Q: The target is a DUF3828 domain-containing protein from Hyphomicrobiales: MNWIGPVIGGALFVAGLLTSAGPGLAAGSDDGFATFWTQFKAAVGKSDQKAVSDMIKYPVLYQDLRRAAEFPVIWKGAFRPAHRACLAKQKPVKDTSPKGVVTYSAFCDSIIYSFAKDESGWKLTDFGVDD

The starting antibody Fv, numbered sequentially along each chain, is: VH: QVQLVQSGAELKKPGASVKLSCKASGYTFTDNYMSWVKQATGQGLEWIGEIFPETGIAYYNEKFKGRATLTADKSTSTAYMELRSLRSEDSAVYFCARTLSTSSSDIWGTGTTVTVSS VL: DIQMTQSPSSLSASVGDRVTITCKASDHVRKFVAWYQQKPGQAPRLLISGASKLETGVPSRFSGSGTGKDYTLTISSLQPEDFATYYCQQYLEVPLTFGGGTKVEIK

Computed backbone of the complex, before any changes:
Amino acid sequence: MNWIGPVIGGALFVAGLLTSAGPGLAAGSDDGFATFWTQFKAAVGKSDQKAVSDMIKYPVLYQDLRRAAEFPVIWKGAFRPAHRACLAKQKPVKDTSPKGVVTYSAFCDSIIYSFAKDESGWKLTDFGVDD
Amino acid sequence: QVQLVQSGAELKKPGASVKLSCKASGYTFTDNYMSWVKQATGQGLEWIGEIFPETGIAYYNEKFKGRATLTADKSTSTAYMELRSLRSEDSAVYFCARTLSTSSSDIWGTGTTVTVSS
Amino acid sequence: DIQMTQSPSSLSASVGDRVTITCKASDHVRKFVAWYQQKPGQAPRLLISGASKLETGVPSRFSGSGTGKDYTLTISSLQPEDFATYYCQQYLEVPLTFGGGTKVEIK
């Protein structure tokens, strides 16, 4: 079984040094991620599995292509107590791909949690693996 | 070592229901889908649906969704498929198969023959 | 729903022949394609998953390839035990769907 994370961009290694995190002039640069992140951390911290699953965009790559029915496999592997404690302290890194796609990434215990926005809002869209 | 043992042949009248069983052994039952596949005599394979035993969530082929119900009993490692309002077209062999999202259906039961006749 | 159109529906071949079976998906299936072999009176046997990954215990004369919508099973040198019916399946999204099958018969 091959883990196929979206390692297409170098964004996953660009810790804050390469992030142009300048606030920009306008409050209109608020993309809503901070609100989502607060909600996500709260759900993870409460072990609210339904809420966390609802924040995932399915199908999602976690070791395999996972449909929503398989959320317990994701919870057991990617949201262990150490992961949940780490996520509570993370400040996700924003990255913009060459094609203009904005993502945020958090890194905990060799798992890269990637977030992107679609028509339904922000979602956890990918679980990467640090080789 | 991985084995799927299916229930015995069924003879039914039109309008009845049948509930087929598939007992799994040799692997962690709750970590994999169990699929059900129909094959009428001389015909191809038709996916009925699959269930993830840990959650009890099932996905169905729409053709069967109104008549088929998939369930799983975690305590006995047994999956079930109930098919209601039987017709002669339901006469077939019904397979269960362990289904992995990376490799699809790698272990199959030997099938249960269902015959629907007046 | 993603449909799998398998061709040919049957073929006749001799031992030693190279056999090629194709499946065309109605939408992109991103290599989530499996190939099965079935002999009369038996359950299907998984040969290939992930479009090209040979399953444990399957002879190396079997190979799979493809991307996008177009997928191929090849038997490089047909053996007597390979006379069977072959099915493709997409497993990217539900409902999972099989091709119509290809019966490989002795010439």

A: All structures and binding effects discussed here are predictions; none come from measurements.

Q: In the first trial, does VL K31R disrupt association with the target?

A: No, predicted association is about the same. Neither lysine nor arginine at this CDR-L1 position makes a lasting target contact, and the positive charge is preserved. The starting design remains the parent sequence, on which the next change is made.

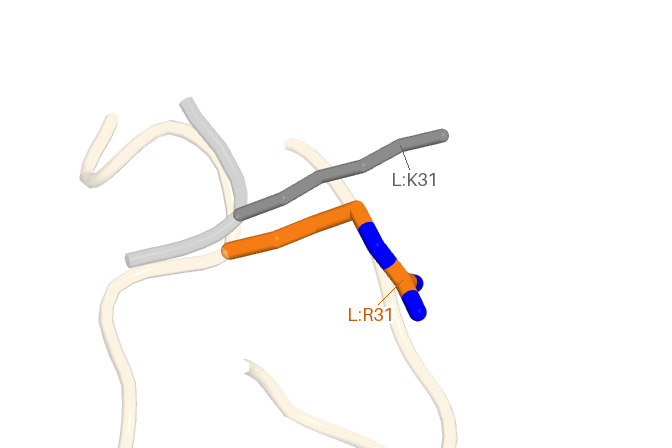
VL K31R, with the old side chain gray and the new one orange; target residues, blue in close-ups, are too distant to appear here. Here and below, any dashes link polar atoms that lie close in one sampled model; the discussion ignores those that don't recur across predictions.

Q: Is combining VH Y33K, VH S105P and VL K31R harmful or helpful?

A: Very helpful, according to the prediction, and this becomes the parent sequence. In CDR-H1, VH Y33 rests against target A69 and E70, hydrogen-bonding to the latter. The lysine instead forms a salt bridge with E70 and hydrogen-bonds to the backbone of target L65, while its own backbone bonds to target D64. The binder repositions: VH F52 moves from target A69 and E70 to R66, VH I57 meets target E70, and VH E54 leaves target P72.

A flexible, positive side chain plausibly suits this loop's acidic group and backbone carbonyls, despite target R67 nearby. Still, although VH P105 and VL R31 make no stable contacts, the credit belongs to the combination.

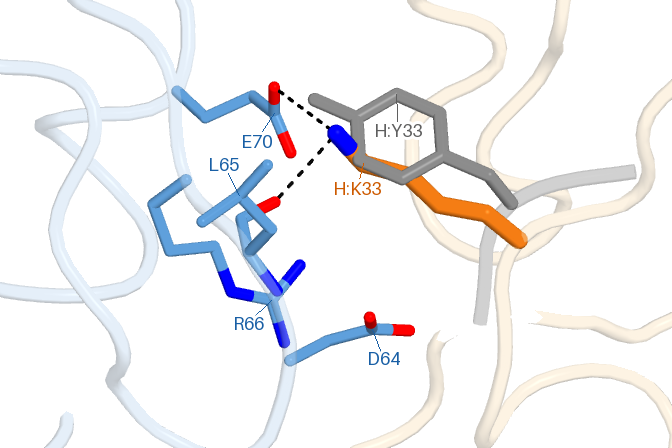
VH Y33K with target D64, L65, R66 and E70.

Q: Is the VH L100S variant a stronger binder?

A: No, it is predicted to be far weaker, and is dropped. Both residues at this CDR-H3 position only graze target D64. However, the backbone bond from VH K33 to D64 disappears, even as VH S103 gains contact with target L65. Leucine may support the loop's shape in a way that small, polar serine cannot.

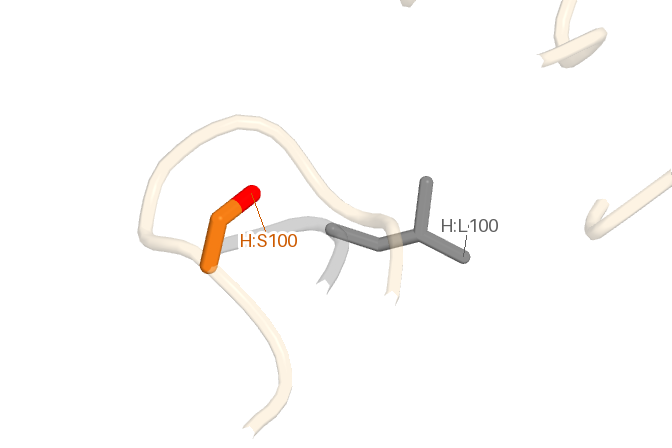
VH L100S, with no target residue near enough to show.

Q: Does binding survive VL G50Q, Y91F and L96F intact?

A: No, predicted binding weakens sharply, so the parent sequence stays. In it, VL Y91 of CDR-L3 lies against target L65 and hydrogen-bonds through its backbone to target R67. VL L96 brushes R67, and VL G50 in CDR-L2 has no regular partner. The variant cannot be placed reliably, so added bulk and the missing hydroxyl are only possible causes.

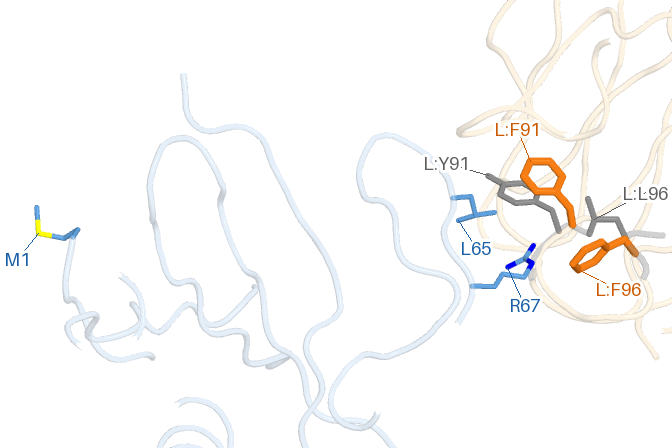
VL Y91F and L96F with target M1, L65 and R67.

Q: Does VL V94P lose or gain affinity relative to the parent sequence?

A: It loses much of its predicted affinity and is not kept. Valine and proline at this CDR-L3 position both sit against target R67, so the contacts don't explain the loss. Proline's restricted backbone might distort the loop.

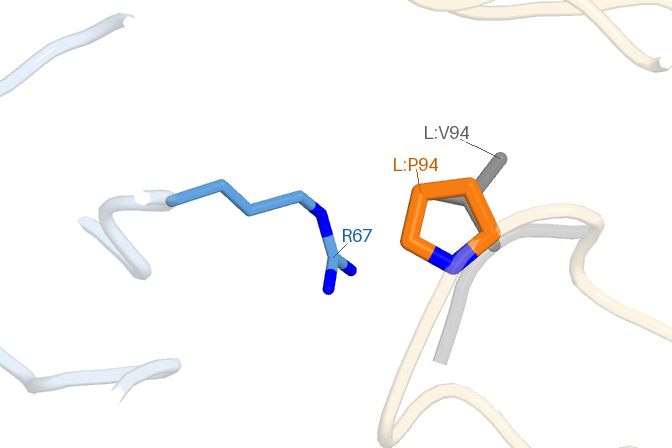
VL V94P beside target R67.

Q: Does VL F32G disrupt association?

A: Yes, modelled association is severely disrupted, and the change is discarded. The CDR-L1 phenylalanine leans on target P59, a natural partner for an aromatic ring. With glycine, no dependable binding arrangement emerges. Removing the ring and loosening the backbone could both contribute.

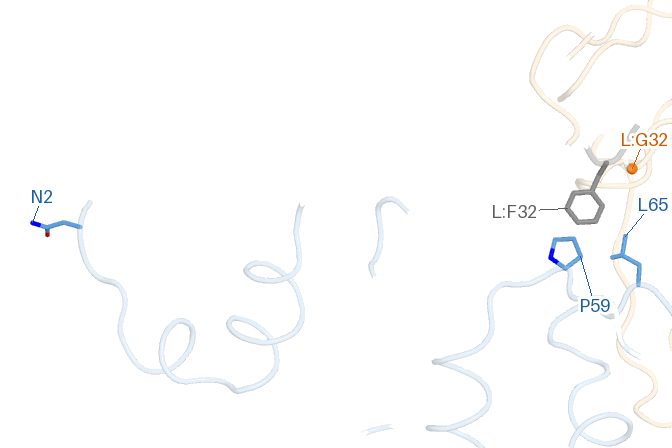
VL F32G with target N2, P59 and L65.

Q: Are VH I57L, VL R30H and VL S49A together harmful or helpful?

A: Very harmful, the prediction suggests, and none is retained. In the parent sequence, VH I57 of CDR-H2 contacts target E70. VL R30 of CDR-L1 lies along target K57, despite their like charges, and hydrogen-bonds to the backbone of target Y58. Framework residue VL S49 has no consistent contact. Histidine may lack arginine's reach, but the variant's placement is uncertain and the changes cannot be separated.

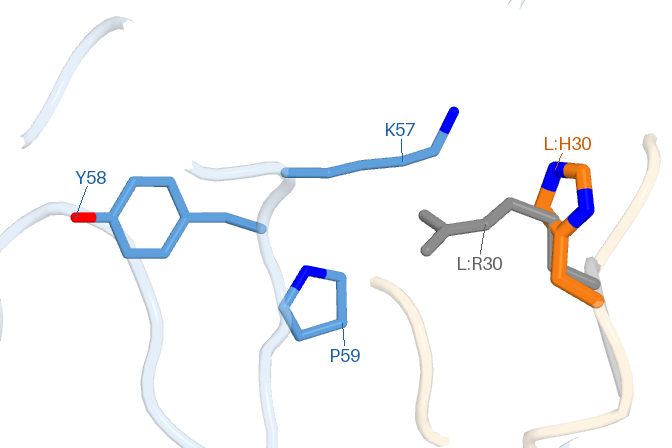
VL R30H with target K57, Y58 and P59.

Q: Is the VH S103P variant a stronger binder?

A: Yes, it is predicted to be stronger, and becomes the parent sequence. The CDR-H3 serine skims target Q63, while the proline has no persistent contact in this model. Elsewhere, VH S101 gains a hydrogen bond to target D64, and VH E50 loses its salt bridge to target R67. Proline may help indirectly by holding the loop in a useful shape.

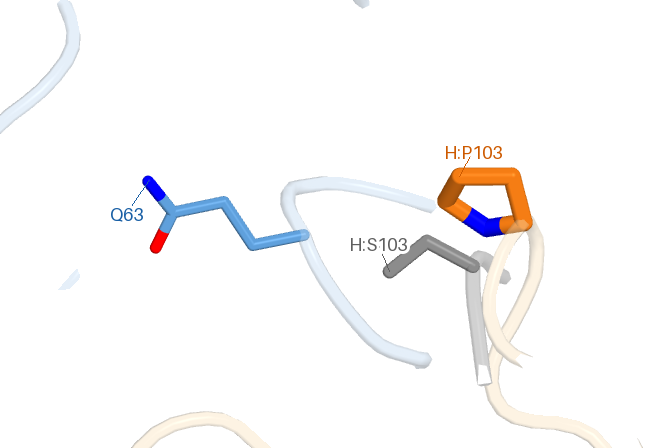
VH S103P near target Q63.

Q: Does binding survive VH F52W, VL Y91D and VL E93D intact?

A: No, computed binding weakens greatly, and the parent sequence stands. Beforehand, VH F52 in CDR-H2 nestles against target R66 and V73. In CDR-L3, VL Y91 engages target L65 and R67, and VL E93 just reaches R67. The variant yields no trustworthy complex. Tryptophan could crowd its site, and aspartate is a poor partner for leucine, but neither effect is isolated.

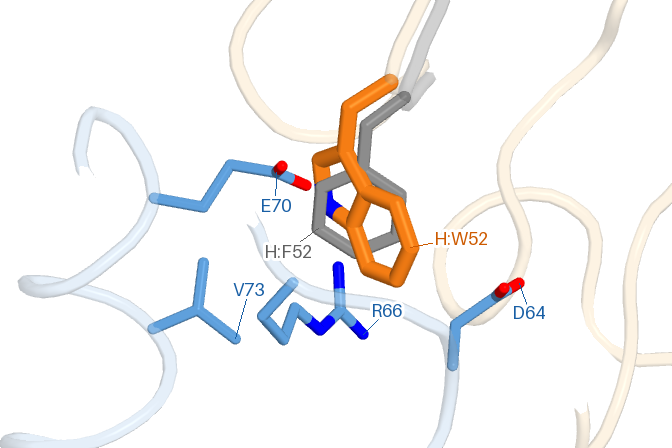
VH F52W with target D64, R66, E70 and V73.

Q: Does VH L100V lose or gain affinity?

A: It gains predicted affinity and becomes the parent sequence. Valine gives up leucine's faint contact with target D64, but its neighbours change partners. VH S101 trades its bond to D64 for a backbone-to-backbone hydrogen bond with target L65, and VH T102 now bonds to D64. Given the serine result, this position seems to favor a hydrophobic side chain, with compact, branched valine perhaps setting the loop better than leucine.

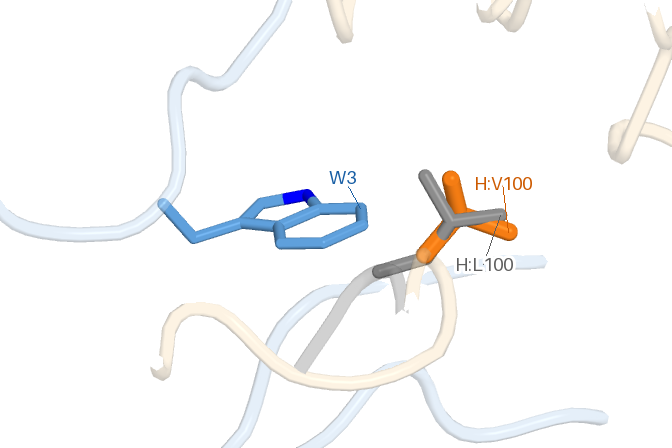
VH L100V near target W3.

Q: Do VH F52M, VH Y59L and VL L92G disrupt association?

A: Yes, heavily in the prediction, so they are set aside. In CDR-H2, VH M52 contacts target E70 in place of R66 and V73. VH Y59 lies against target R67 and E70 and hydrogen-bonds to E70, whereas leucine only grazes target R67 and A69. In CDR-L3, VL L92 contacts target P59 and bonds through its backbone to R67, while glycine scarcely reaches either.

The binder also shifts, losing the bonds from VH N32 and T102 to target D64 and from VH S101 to target L65. The larger side chains may jointly keep those bonds aligned.

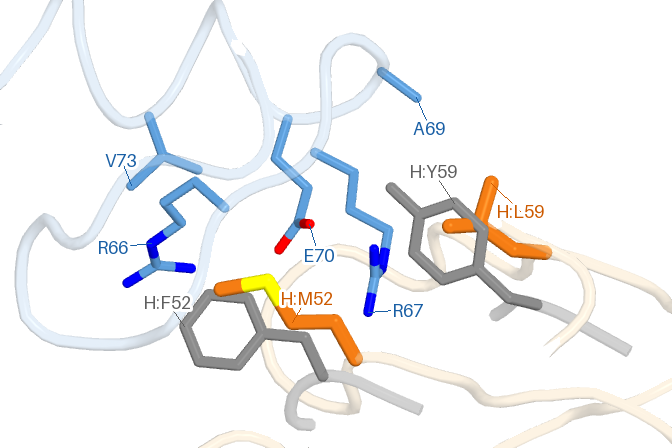
VH F52M and Y59L with target R66, R67, A69, E70 and V73.

Q: Is the combination of VH K33Y, VH S101R and VL F32E harmful or helpful?

A: Harmful, by a wide predicted margin, and it is not adopted. In the parent sequence, VH K33 links target D64, L65 and E70, VH S101 pairs with the L65 backbone, and VL F32 covers target P59 and L65. The new contacts cannot be assigned with confidence. Losing the salt bridge, crowding CDR-H3 and placing a charge against nonpolar residues are all plausible costs.

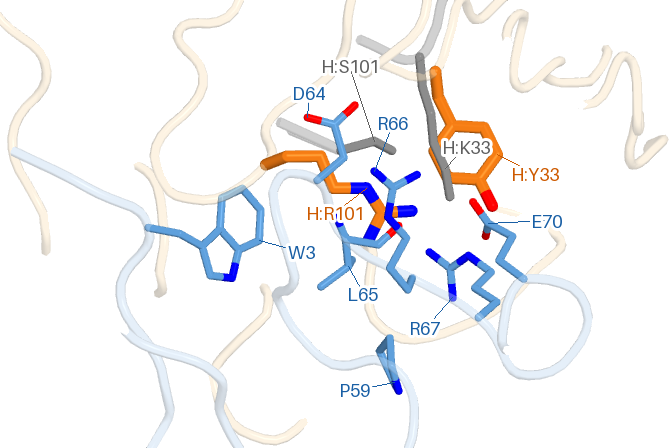
VH K33Y and S101R with target residues including D64, L65, R67 and E70.

Q: Is the variant with VH Y59V, T102S and P103T a stronger binder?

A: No, it is expected to be much weaker, and the parent sequence is unchanged. VH V59 only brushes target A69, giving up tyrosine's hold on target R67 and E70. VH S102 bonds to the backbone of target Q63 instead of to D64. VH P103, which by now rests on target N2 and W3, becomes a threonine that hardly meets Q63.

The binder moves, VH N32 and K33 lose their bonds to target D64, and VH E50 approaches the like-charged target E70. These effects probably add up, though no single change can be blamed.

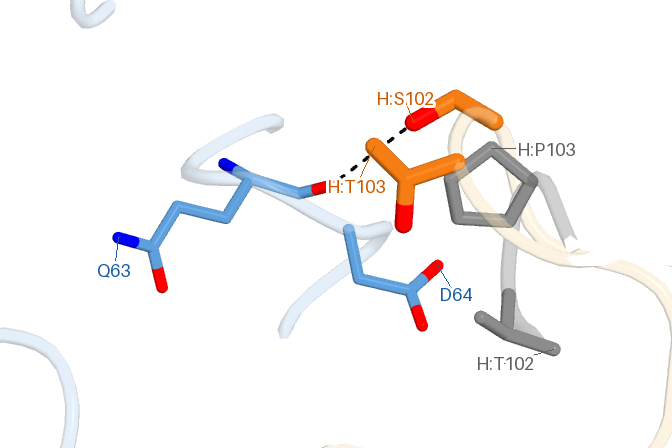
VH P103T and T102S with target Q63 and D64.

Q: Does binding survive VH K33L, VH Y59I and VL Y91N intact?

A: No, modelled binding falls steeply, and the changes are dropped. VH K33 and Y59 both make polar contacts with target E70, which leucine and isoleucine side chains cannot reproduce. Asparagine also offers target L65 less surface than VL Y91 does. These are chemical inferences, since the variant has no reliable placement.

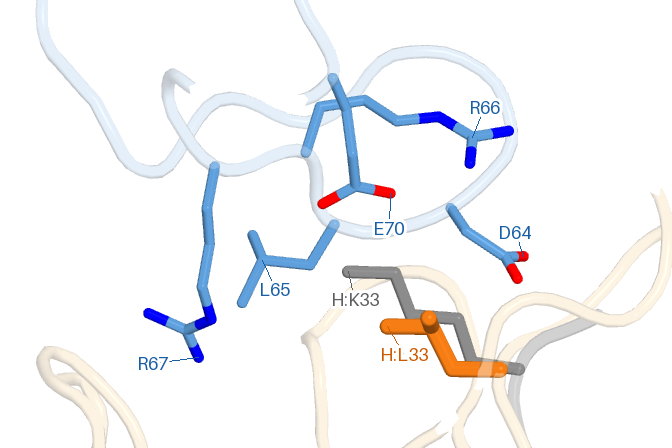
VH K33L with target D64, L65, R66, R67 and E70.

Q: Does VH P53T lose or gain affinity relative to the parent sequence?

A: It loses a great deal of predicted affinity and is not kept. This CDR-H2 proline has no lasting target contact, and the variant's position is unresolved, so contacts offer no explanation. Proline may shape the turn that presents neighbouring VH F52.

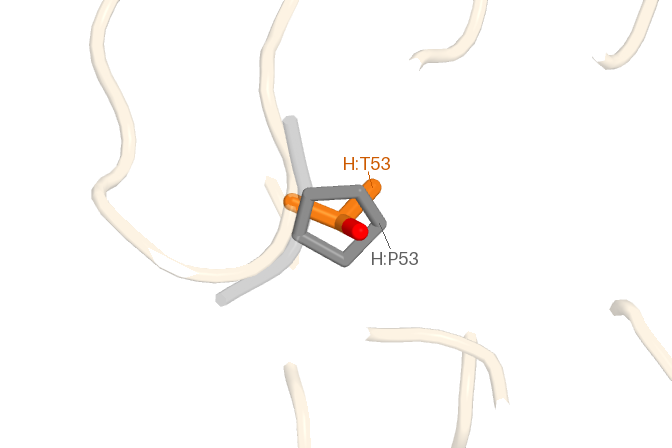
VH P53T, with no target residue close enough to draw.

Q: Which design is best overall?

A: The one carrying VH Y33K, L100V, S103P and S105P with VL K31R, predicted to bind far better than the start: VH: QVQLVQSGAELKKPGASVKLSCKASGYTFTDNKMSWVKQATGQGLEWIGEIFPETGIAYYNEKFKGRATLTADKSTSTAYMELRSLRSEDSAVYFCARTVSTPSPDIWGTGTTVTVSS VL: DIQMTQSPSSLSASVGDRVTITCKASDHVRRFVAWYQQKPGQAPRLLISGASKLETGVPSRFSGSGTGKDYTLTISSLQPEDFATYYCQQYLEVPLTFGGGTKVEIK

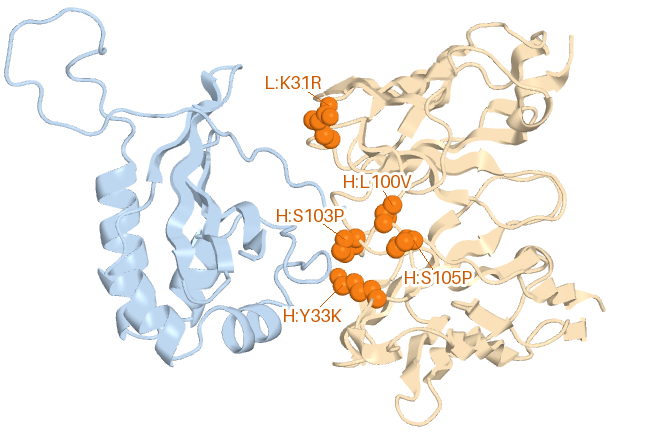
The final complex, with the target pale blue, the binder pale orange and the changed side chains as orange spheres.

Q: What does this target want from a binder?

A: The predictions favor polar partners for the target loop from D64 to E70. Lysine at VH 33 and tyrosine at VH 59 engage target E70, VH N32 and T102 bond to target D64, and VH S101 pairs with the target L65 backbone. Target R67 meets the backbones of VL Y91 and L92, and its salt bridge with VH E50 is present again in the final model.

Around these bonds, they favor aromatic and nonpolar surfaces: VH F52 against target R66 and V73, and VL F32, Y91 and L92 over target P59 and L65. CDR-H3 does best with valine at VH 100 and proline at VH 103, probably for loop shape.

The clearest things to avoid are serine at VH 100, threonine at VH 53, glycine at VL 32 and proline at VL 94, each predicted to be very costly alone. Replacing VH K33, VH F52, VH Y59 or VL Y91 also looks unfavorable, though that evidence comes only from combined changes.